An isoleucine on a helix of the target, with an arginine immediately before it, lay amid the site covered by this 64-residue minibinder. The target was 2-amino-4-hydroxy-6-hydroxymethyldihydropteridine pyrophosphokinase from Prevotellaceae.

Target sequence: MDSKRVILALGTNVNQERNMKQVMRLLADTWPDMKFTTPKWTQPIGMASDLFYNCLAYTKVEETLEDFTEKVKNMERICGDTRAERSLNRIQMDIDILLYGDNKLHIDDWQRDYVQELMKEIEVIKH

Starting binder: MKIKLSKKEIKEVKEFPISLDEIHSKVIDFMMRNGIKSLDVLMEFTDPAEKPQDFLRDLLEQNQ

Modelled complex:
Amino acid sequence: MDSKRVILALGTNVNQERNMKQVMRLLADTWPDMKFTTPKWTQPIGMASDLFYNCLAYTKVEETLEDFTEKVKNMERICGDTRAERSLNRIQMDIDILLYGDNKLHIDDWQRDYVQELMKEIEVIKH
Amino acid sequence: MKIKLSKKEIKEVKEFPISLDEIHSKVIDFMMRNGIKSLDVLMEFTDPAEKPQDFLRDLLEQNQ
Repeated sequence: MDSKRVILALGTNVNQERNMKQVMRLLADTWPDMKFTTPKWTQPIGMASDLFYNCLAYTKVEETLEDFTEKVKNMERICGDTRAERSLNRIQMDIDILLYGDNKLHIDDWQRDYVQELMKEIEVIKH
Repeated sequence: MKIKLSKKEIKEVKEFPISLDEIHSKVIDFMMRNGIKSLDVLMEFTDPAEKPQDFLRDLLEQNQ
């Protein structure tokens, strides 16, 4: 049975270190082999807000893309992502699927400097 | 339903989602530390907690 490689982009601009710790714990409890890059502070793009704290997470999963996406969206909500806070430019937790198996998602995000920098950590240990 | 807010009330209402999230985040962390880690259970708590958030978002949008 073939598992699927996944890469997640995590981001928060509110209570950043606390919220990142909470989502990392949730991810690791759900997928025990989940690994994380060094987190990085970045400038917000497309909104007026506090700095973002970004991290990549990666593992192999057995879920279909549909089931994996549902779990990830539920984790955003569990971590406090609401439409009310988003309307105030407050991102408690944003989880974007960058890779599922051979499928690259959120293609524009792959070009961001922080993603390219943190992907190097994943490539060093990929084999 | 439309509710007209003064500028002072808009500032007050903007704080409500923030306060609700602070409490939500603390309760989620407490649940997880105490072994309540099932996504289904955490979502059962999270789903109803969003109803006041949805109301507050709609209220703020009506008073942009």

That isoleucine was target I78, and both binder helices met it. Nearby lay the target's nonpolar L26 and M75 and its charged R77, R83 and E85. Every structure and binding outcome here was computed, and none was measured. Each candidate was made from the incumbent, the best design so far, and compared with it. Mutations always refer to the binder.

## Candidate 1: D47L

D47L gave a binder predicted to be far looser than the incumbent. The aspartate on helix 2 had formed a salt bridge with target R77, which leucine cannot do. Losing that charge pair was a plausible cause, although the variant could not be placed reliably on the target.

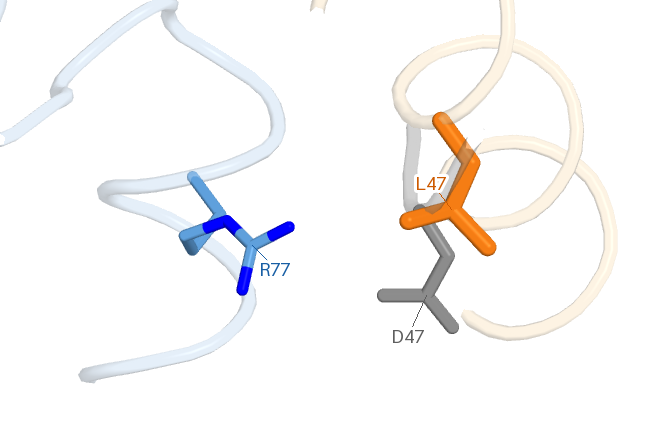
D47L beside target R77, with the old side chain gray, the new one orange and the target's residues blue. Each close-up shows one of several predicted models, with close polar atoms joined by dashes; a bond that most other predictions lack is treated as absent in the text.

## Candidate 2: L39G

L39G was a probable impairment, and a large one. Binder L39 had nestled against target L26, K71 and M75, and with glycine no dependable arrangement emerged. Removing the side chain presumably uncovered a largely nonpolar patch, and glycine may also have loosened helix 2.

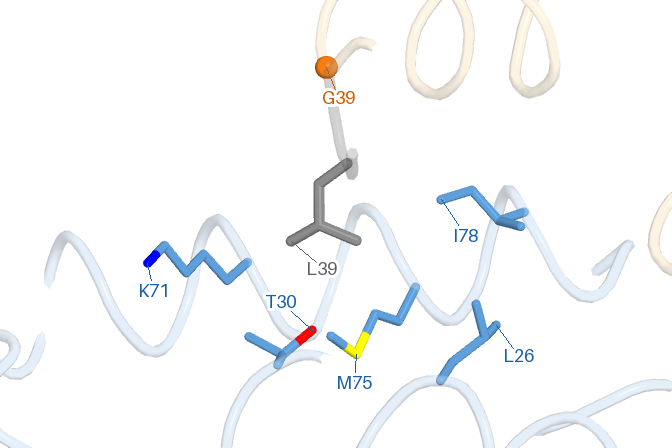
L39G with target L26, T30, K71, M75 and I78.

## Candidate 3: L42I

L42I was predicted to make the design bind much worse. Binder L42 had rested on target I78, whereas the variant's placement was uncertain. Isoleucine matches leucine in size but branches closer to the backbone, so shape seemed to matter here as well as hydrophobicity.

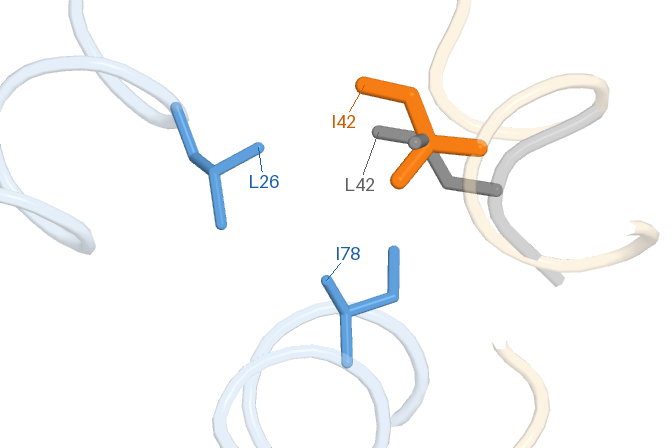
L42I with target L26 and I78.

## Candidate 4: E50D

E50D greatly destabilized the modelled complex. Binder E50 had shared target R77 with binder D47, making a salt bridge of its own. Aspartate keeps the charge on a side chain one carbon shorter, so lost reach was a reasonable inference, though the new geometry was too uncertain to confirm it.

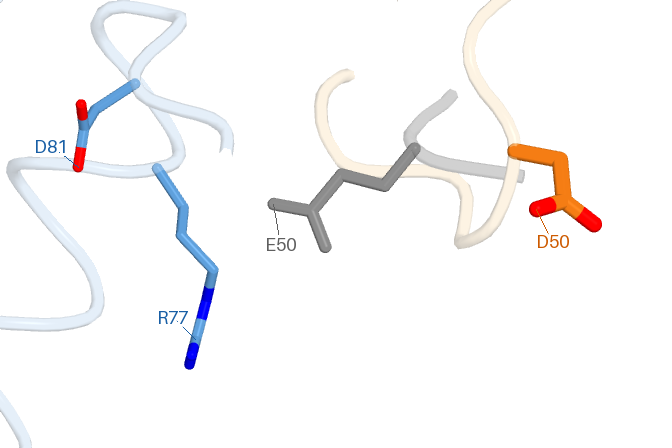
E50D with target R77 and D81.

## Candidate 5: M43I

In the model, M43I weakened the interface sharply. Binder M43 had lain across target N74, R77 and I78, and the variant found no trustworthy docking. A shorter, branched side chain probably could not follow that surface as flexible methionine did. The starting design remained the incumbent.

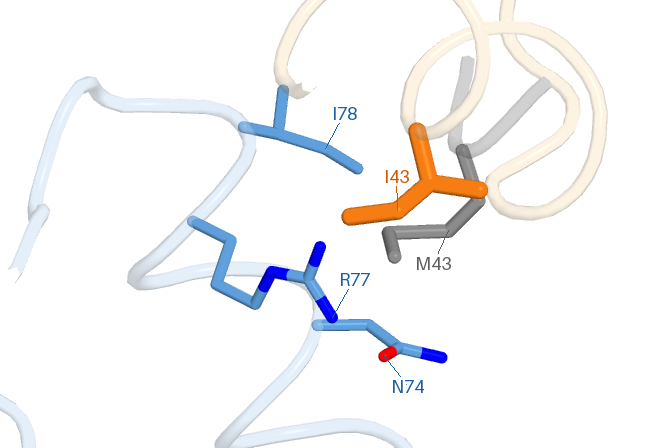
M43I with target N74, R77 and I78.

## Candidate 6: D21Q

The D21Q variant, modelled with the target, was seemingly a stronger binder. On helix 1, the aspartate had hydrogen-bonded to target Q92 but sat close to the like charge of target E85. Glutamine instead bonded to the backbone of target G80 and lay against G80, E85 and Q92. Removing repulsion while adding a hydrogen-bond donor likely explained the gain.

Elsewhere, binder E50 and Q53 made new contacts with target T82, while binder P17 and I18 left target A84 and R90. D21Q was carried forward.

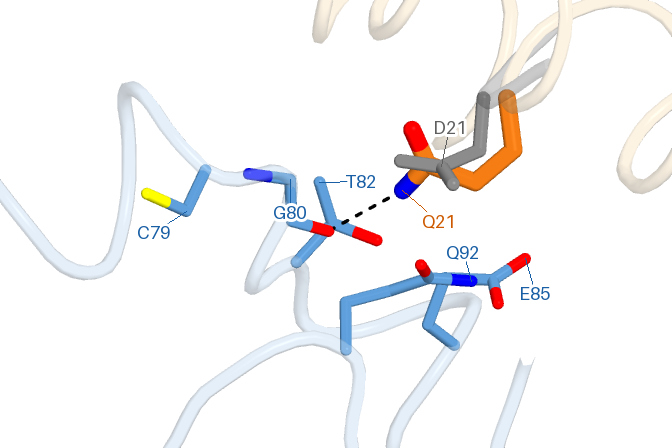
D21Q with target C79, G80, T82, E85 and Q92.

## Candidate 7: S25N

With S25N, predicted binding was looser than the incumbent's. This helix 1 position kept its backbone hydrogen bond to target Q22, and asparagine added a bond to target Q92. The contacts did not explain the decline.

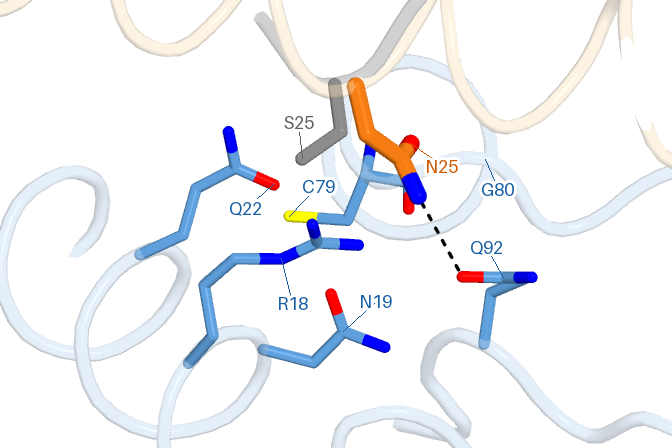
S25N with target R18, N19, Q22, C79, G80 and Q92.

## Candidate 8: H24T

H24T came out as a severe predicted impairment. The histidine on helix 1 had hydrogen-bonded to the backbone of target I78. Threonine can also donate a hydrogen bond but was probably too short to span the gap; where this variant would sit remained unresolved.

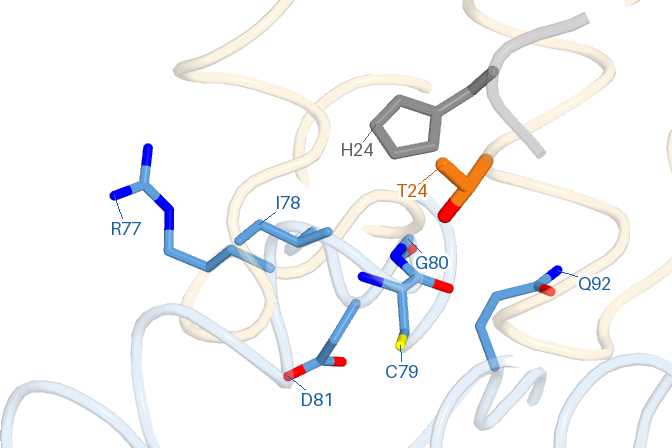
H24T, laid onto the earlier design's pose, with target R77, I78, C79, G80, D81 and Q92.

## Candidate 9: E50N

E50N made the design bind much worse in the prediction. Glutamate had paired with target R77 and leaned on target T82, whereas asparagine only grazed T82. Binder D47 lost its bridge to target R77 too. New contacts, from binder I18 to target R90 and from binder D29 to target R25, did not compensate. Together with E50D, this suggested that the position needed both charge and length.

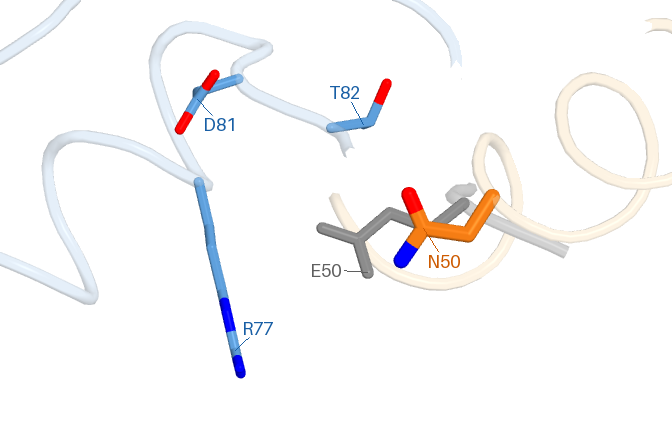
E50N with target R77, D81 and T82.

## Candidate 10: S25N/R57V

S25N/R57V stabilized the modelled complex. On helix 2, binder R57 had touched target R83, A84 and S87, putting its positive charge beside that of R83. Valine kept the packing with target R83 and A84 without the repulsion. Binder N25 bonded to target Q92, and the backbone bond to target Q22 disappeared. Binder E61 gained a salt bridge to target R83, binder Q21 a hydrogen bond to target T82, and binder Q53 a contact with target A84.

Since S25N alone had hurt the same incumbent, R57V was the likely source of the gain. Both mutations were carried forward.

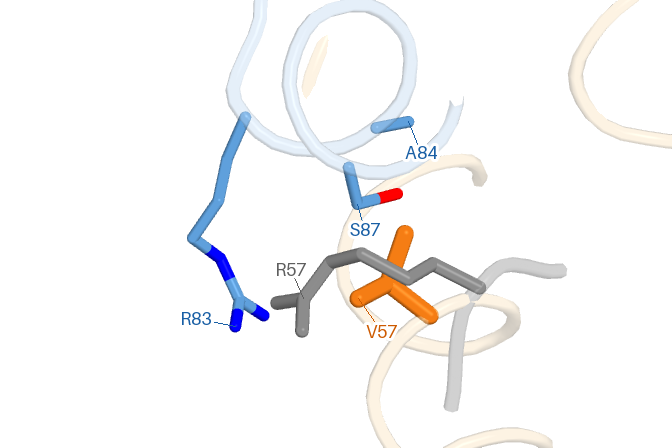
R57V with target R83, A84 and S87.

## Candidate 11: E61Y

According to the model, E61Y weakened the interface greatly. The glutamate, late in helix 2, had paired with target R83, while tyrosine found no lasting partner. Binder D58 also lost its bridge to that arginine, and binder Q21 and Q53 lost contacts with target T82. Despite gains elsewhere, removing the acid seemed to unsettle this end of the interface.

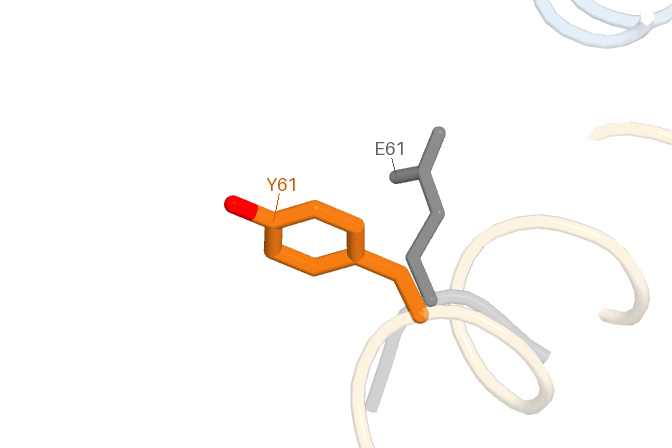
E61Y, with the old binder laid onto the new pose and no target residue near enough to draw.

## Candidate 12: L42E/D54P

Modelled in complex, L42E/D54P appeared to be a far weaker binder. Binder L42 had covered target I78, and binder D54 had held target R83 through a salt bridge and a backbone hydrogen bond. The variant had no credible placement. A charge against a nonpolar surface or a proline within helix 2 could each have been responsible.

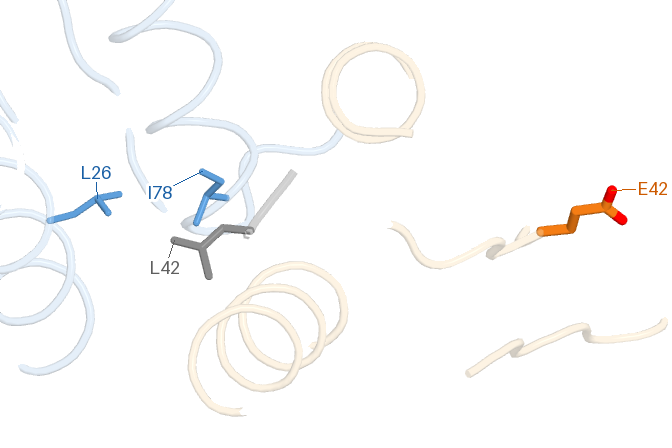
L42E, laid onto the earlier design's pose, with target L26 and I78.

## Candidate 13: L39K

L39K left a binder expected to be far looser than the incumbent. Lysine still touched target L26 and added a salt bridge to target D29 and a hydrogen bond to target T30, but it gave up target K71 and M75. Binder Q21 also lost its bond to target T82. The new polar contacts apparently could not replace leucine's nonpolar fit.

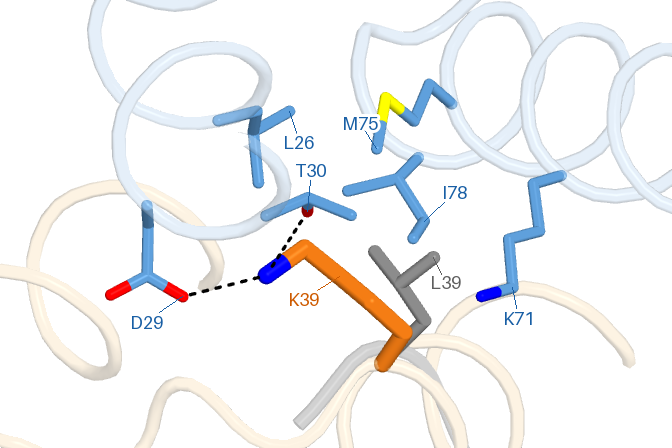
L39K with target L26, D29, T30, K71, M75 and I78.

## Candidate 14: M32D/D47R

M32D/D47R was a probable impairment. On helix 1, methionine had spanned target Q22, R25 and L26; aspartate kept only R25, forming a salt bridge but approaching the like charge of target D29. At binder position 47, arginine turned attraction to target R77 into repulsion. Binder Q21 and N25 lost hydrogen bonds, while binder K37 gained a bridge to target D29. Neither mutation could be blamed alone, and it was unclear why the penalty was milder than for D47L.

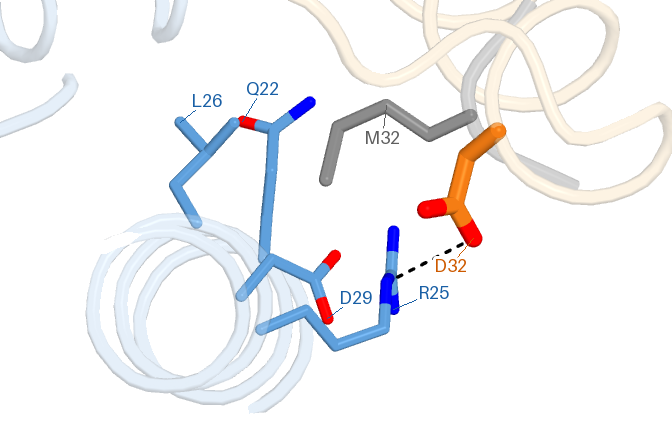
M32D with target Q22, R25, L26 and D29.

## Candidate 15: M32I

M32I was computed to make the design bind worse. Isoleucine stayed against target R25 but no longer reached target Q22 or L26. As at binder position 43, a long, unbranched side chain seemed better able to spread across the target's helical surface.

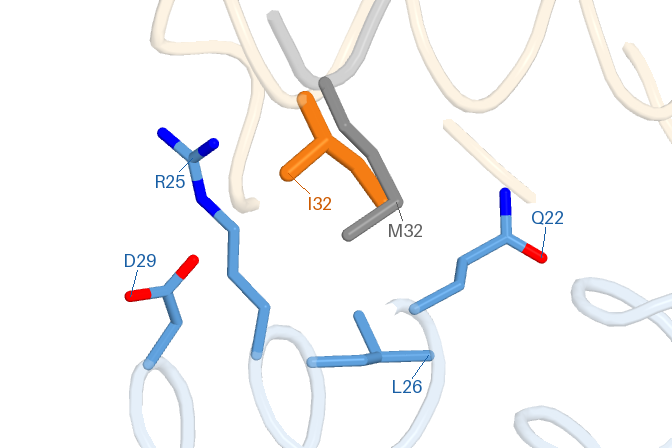
M32I with target Q22, R25, L26 and D29.

## Candidate 16: Q21A/L39I

Q21A/L39I strongly destabilized the predicted complex. Alanine still touched target E85 and Q92 but lacked glutamine's hydrogen bonds to target G80 and T82. Isoleucine at binder position 39 kept target M75 and traded target L26 and K71 for I78. Binder I18 and S19 gained contacts, while binder Q53 let go of target T82 and binder D54 lost its bridge to target R83. Either mutation, or both, may have caused the drop.

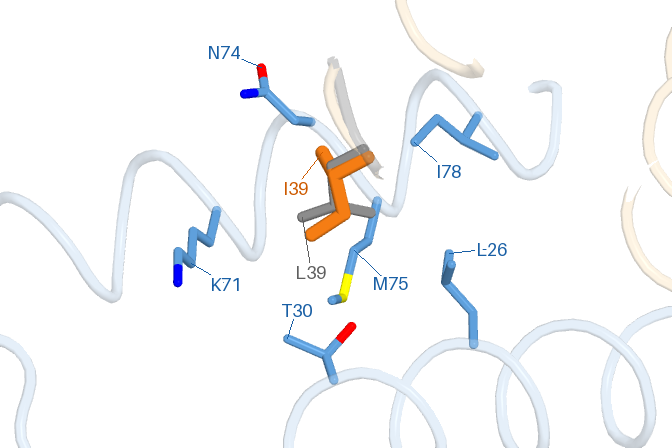
L39I with target L26, T30, K71, N74, M75 and I78.

## Candidate 17: E61Q

The model indicated that E61Q weakened the interface. Glutamine merely brushed target R83, where glutamate had made a salt bridge, and binder Q21 lost its bonds to target G80 and T82. With side-chain size nearly unchanged, the missing charge was the likeliest cause, consistent with E61Y.

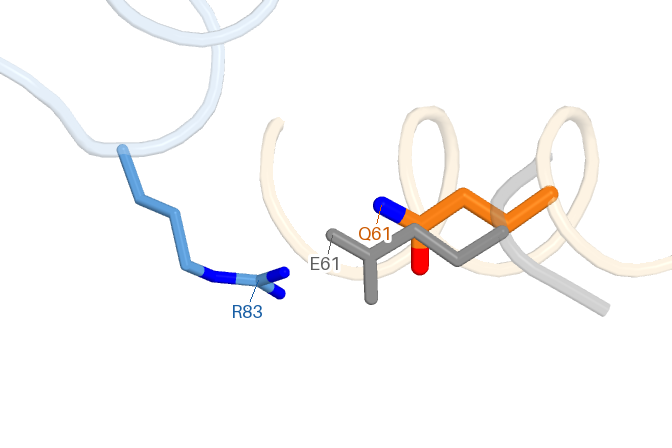
E61Q with target R83.

## Candidate 18: T46V

The modelled T46V variant was seemingly a stronger binder. On helix 2, valine sat against target R77 and I78 just as threonine had. Exchanging a hydroxyl for a methyl preserved the shape and plausibly suited the isoleucine and the arginine's nonpolar stem. The contacts alone did not explain the gain, since binder Q21 lost some packing and binder N25 lost its bond to target Q92. T46V was kept.

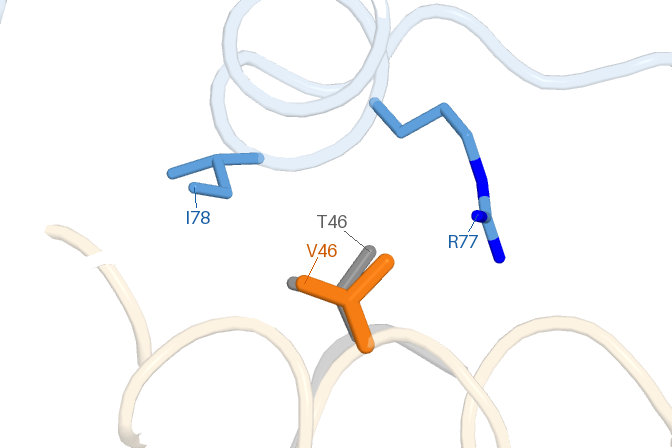
T46V with target R77 and I78.

## The best design

The best design overall was D21Q/S25N/T46V/R57V. It was predicted to bind far better than the start, and its interface was modelled with confidence.

Final binder: MKIKLSKKEIKEVKEFPISLQEIHNKVIDFMMRNGIKSLDVLMEFVDPAEKPQDFLVDLLEQNQ

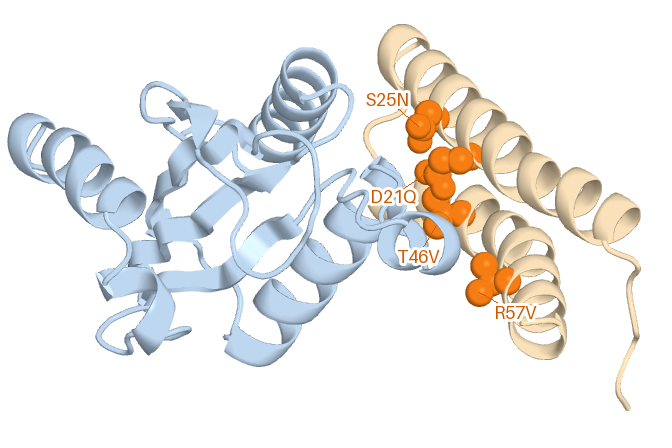
The whole final complex, with the target pale blue, the binder pale orange and the side chains that differ from the start as orange spheres.

## What the target wanted

The predictions favored a closely fitted nonpolar core over target I78, L26 and M75. On the binder, that meant leucine at 39 and 42, methionine at 32 and 43, and valine at 46, alongside the untested I28. Even the seemingly conservative switch to isoleucine fared worse at 32, 42 and 43.

Around that core, they favored acids facing the target's arginines. Binder D47 and a full-length glutamate at 50 paired with target R77, and binder D54 and D58 with target R83. Glutamate was also preferred at binder position 61, although its bridge was not among the final contacts. Hydrogen-bond donors with enough reach, histidine at 24 and glutamine at 21, suited the target backbone around I78 and G80.

The predictions argued against placing like charges near target R83 or E85, putting charge or glycine into the core, and shortening side chains that reached a partner. An added hydrogen bond or salt bridge was no guarantee of better predicted binding, especially when it came at the expense of nonpolar packing.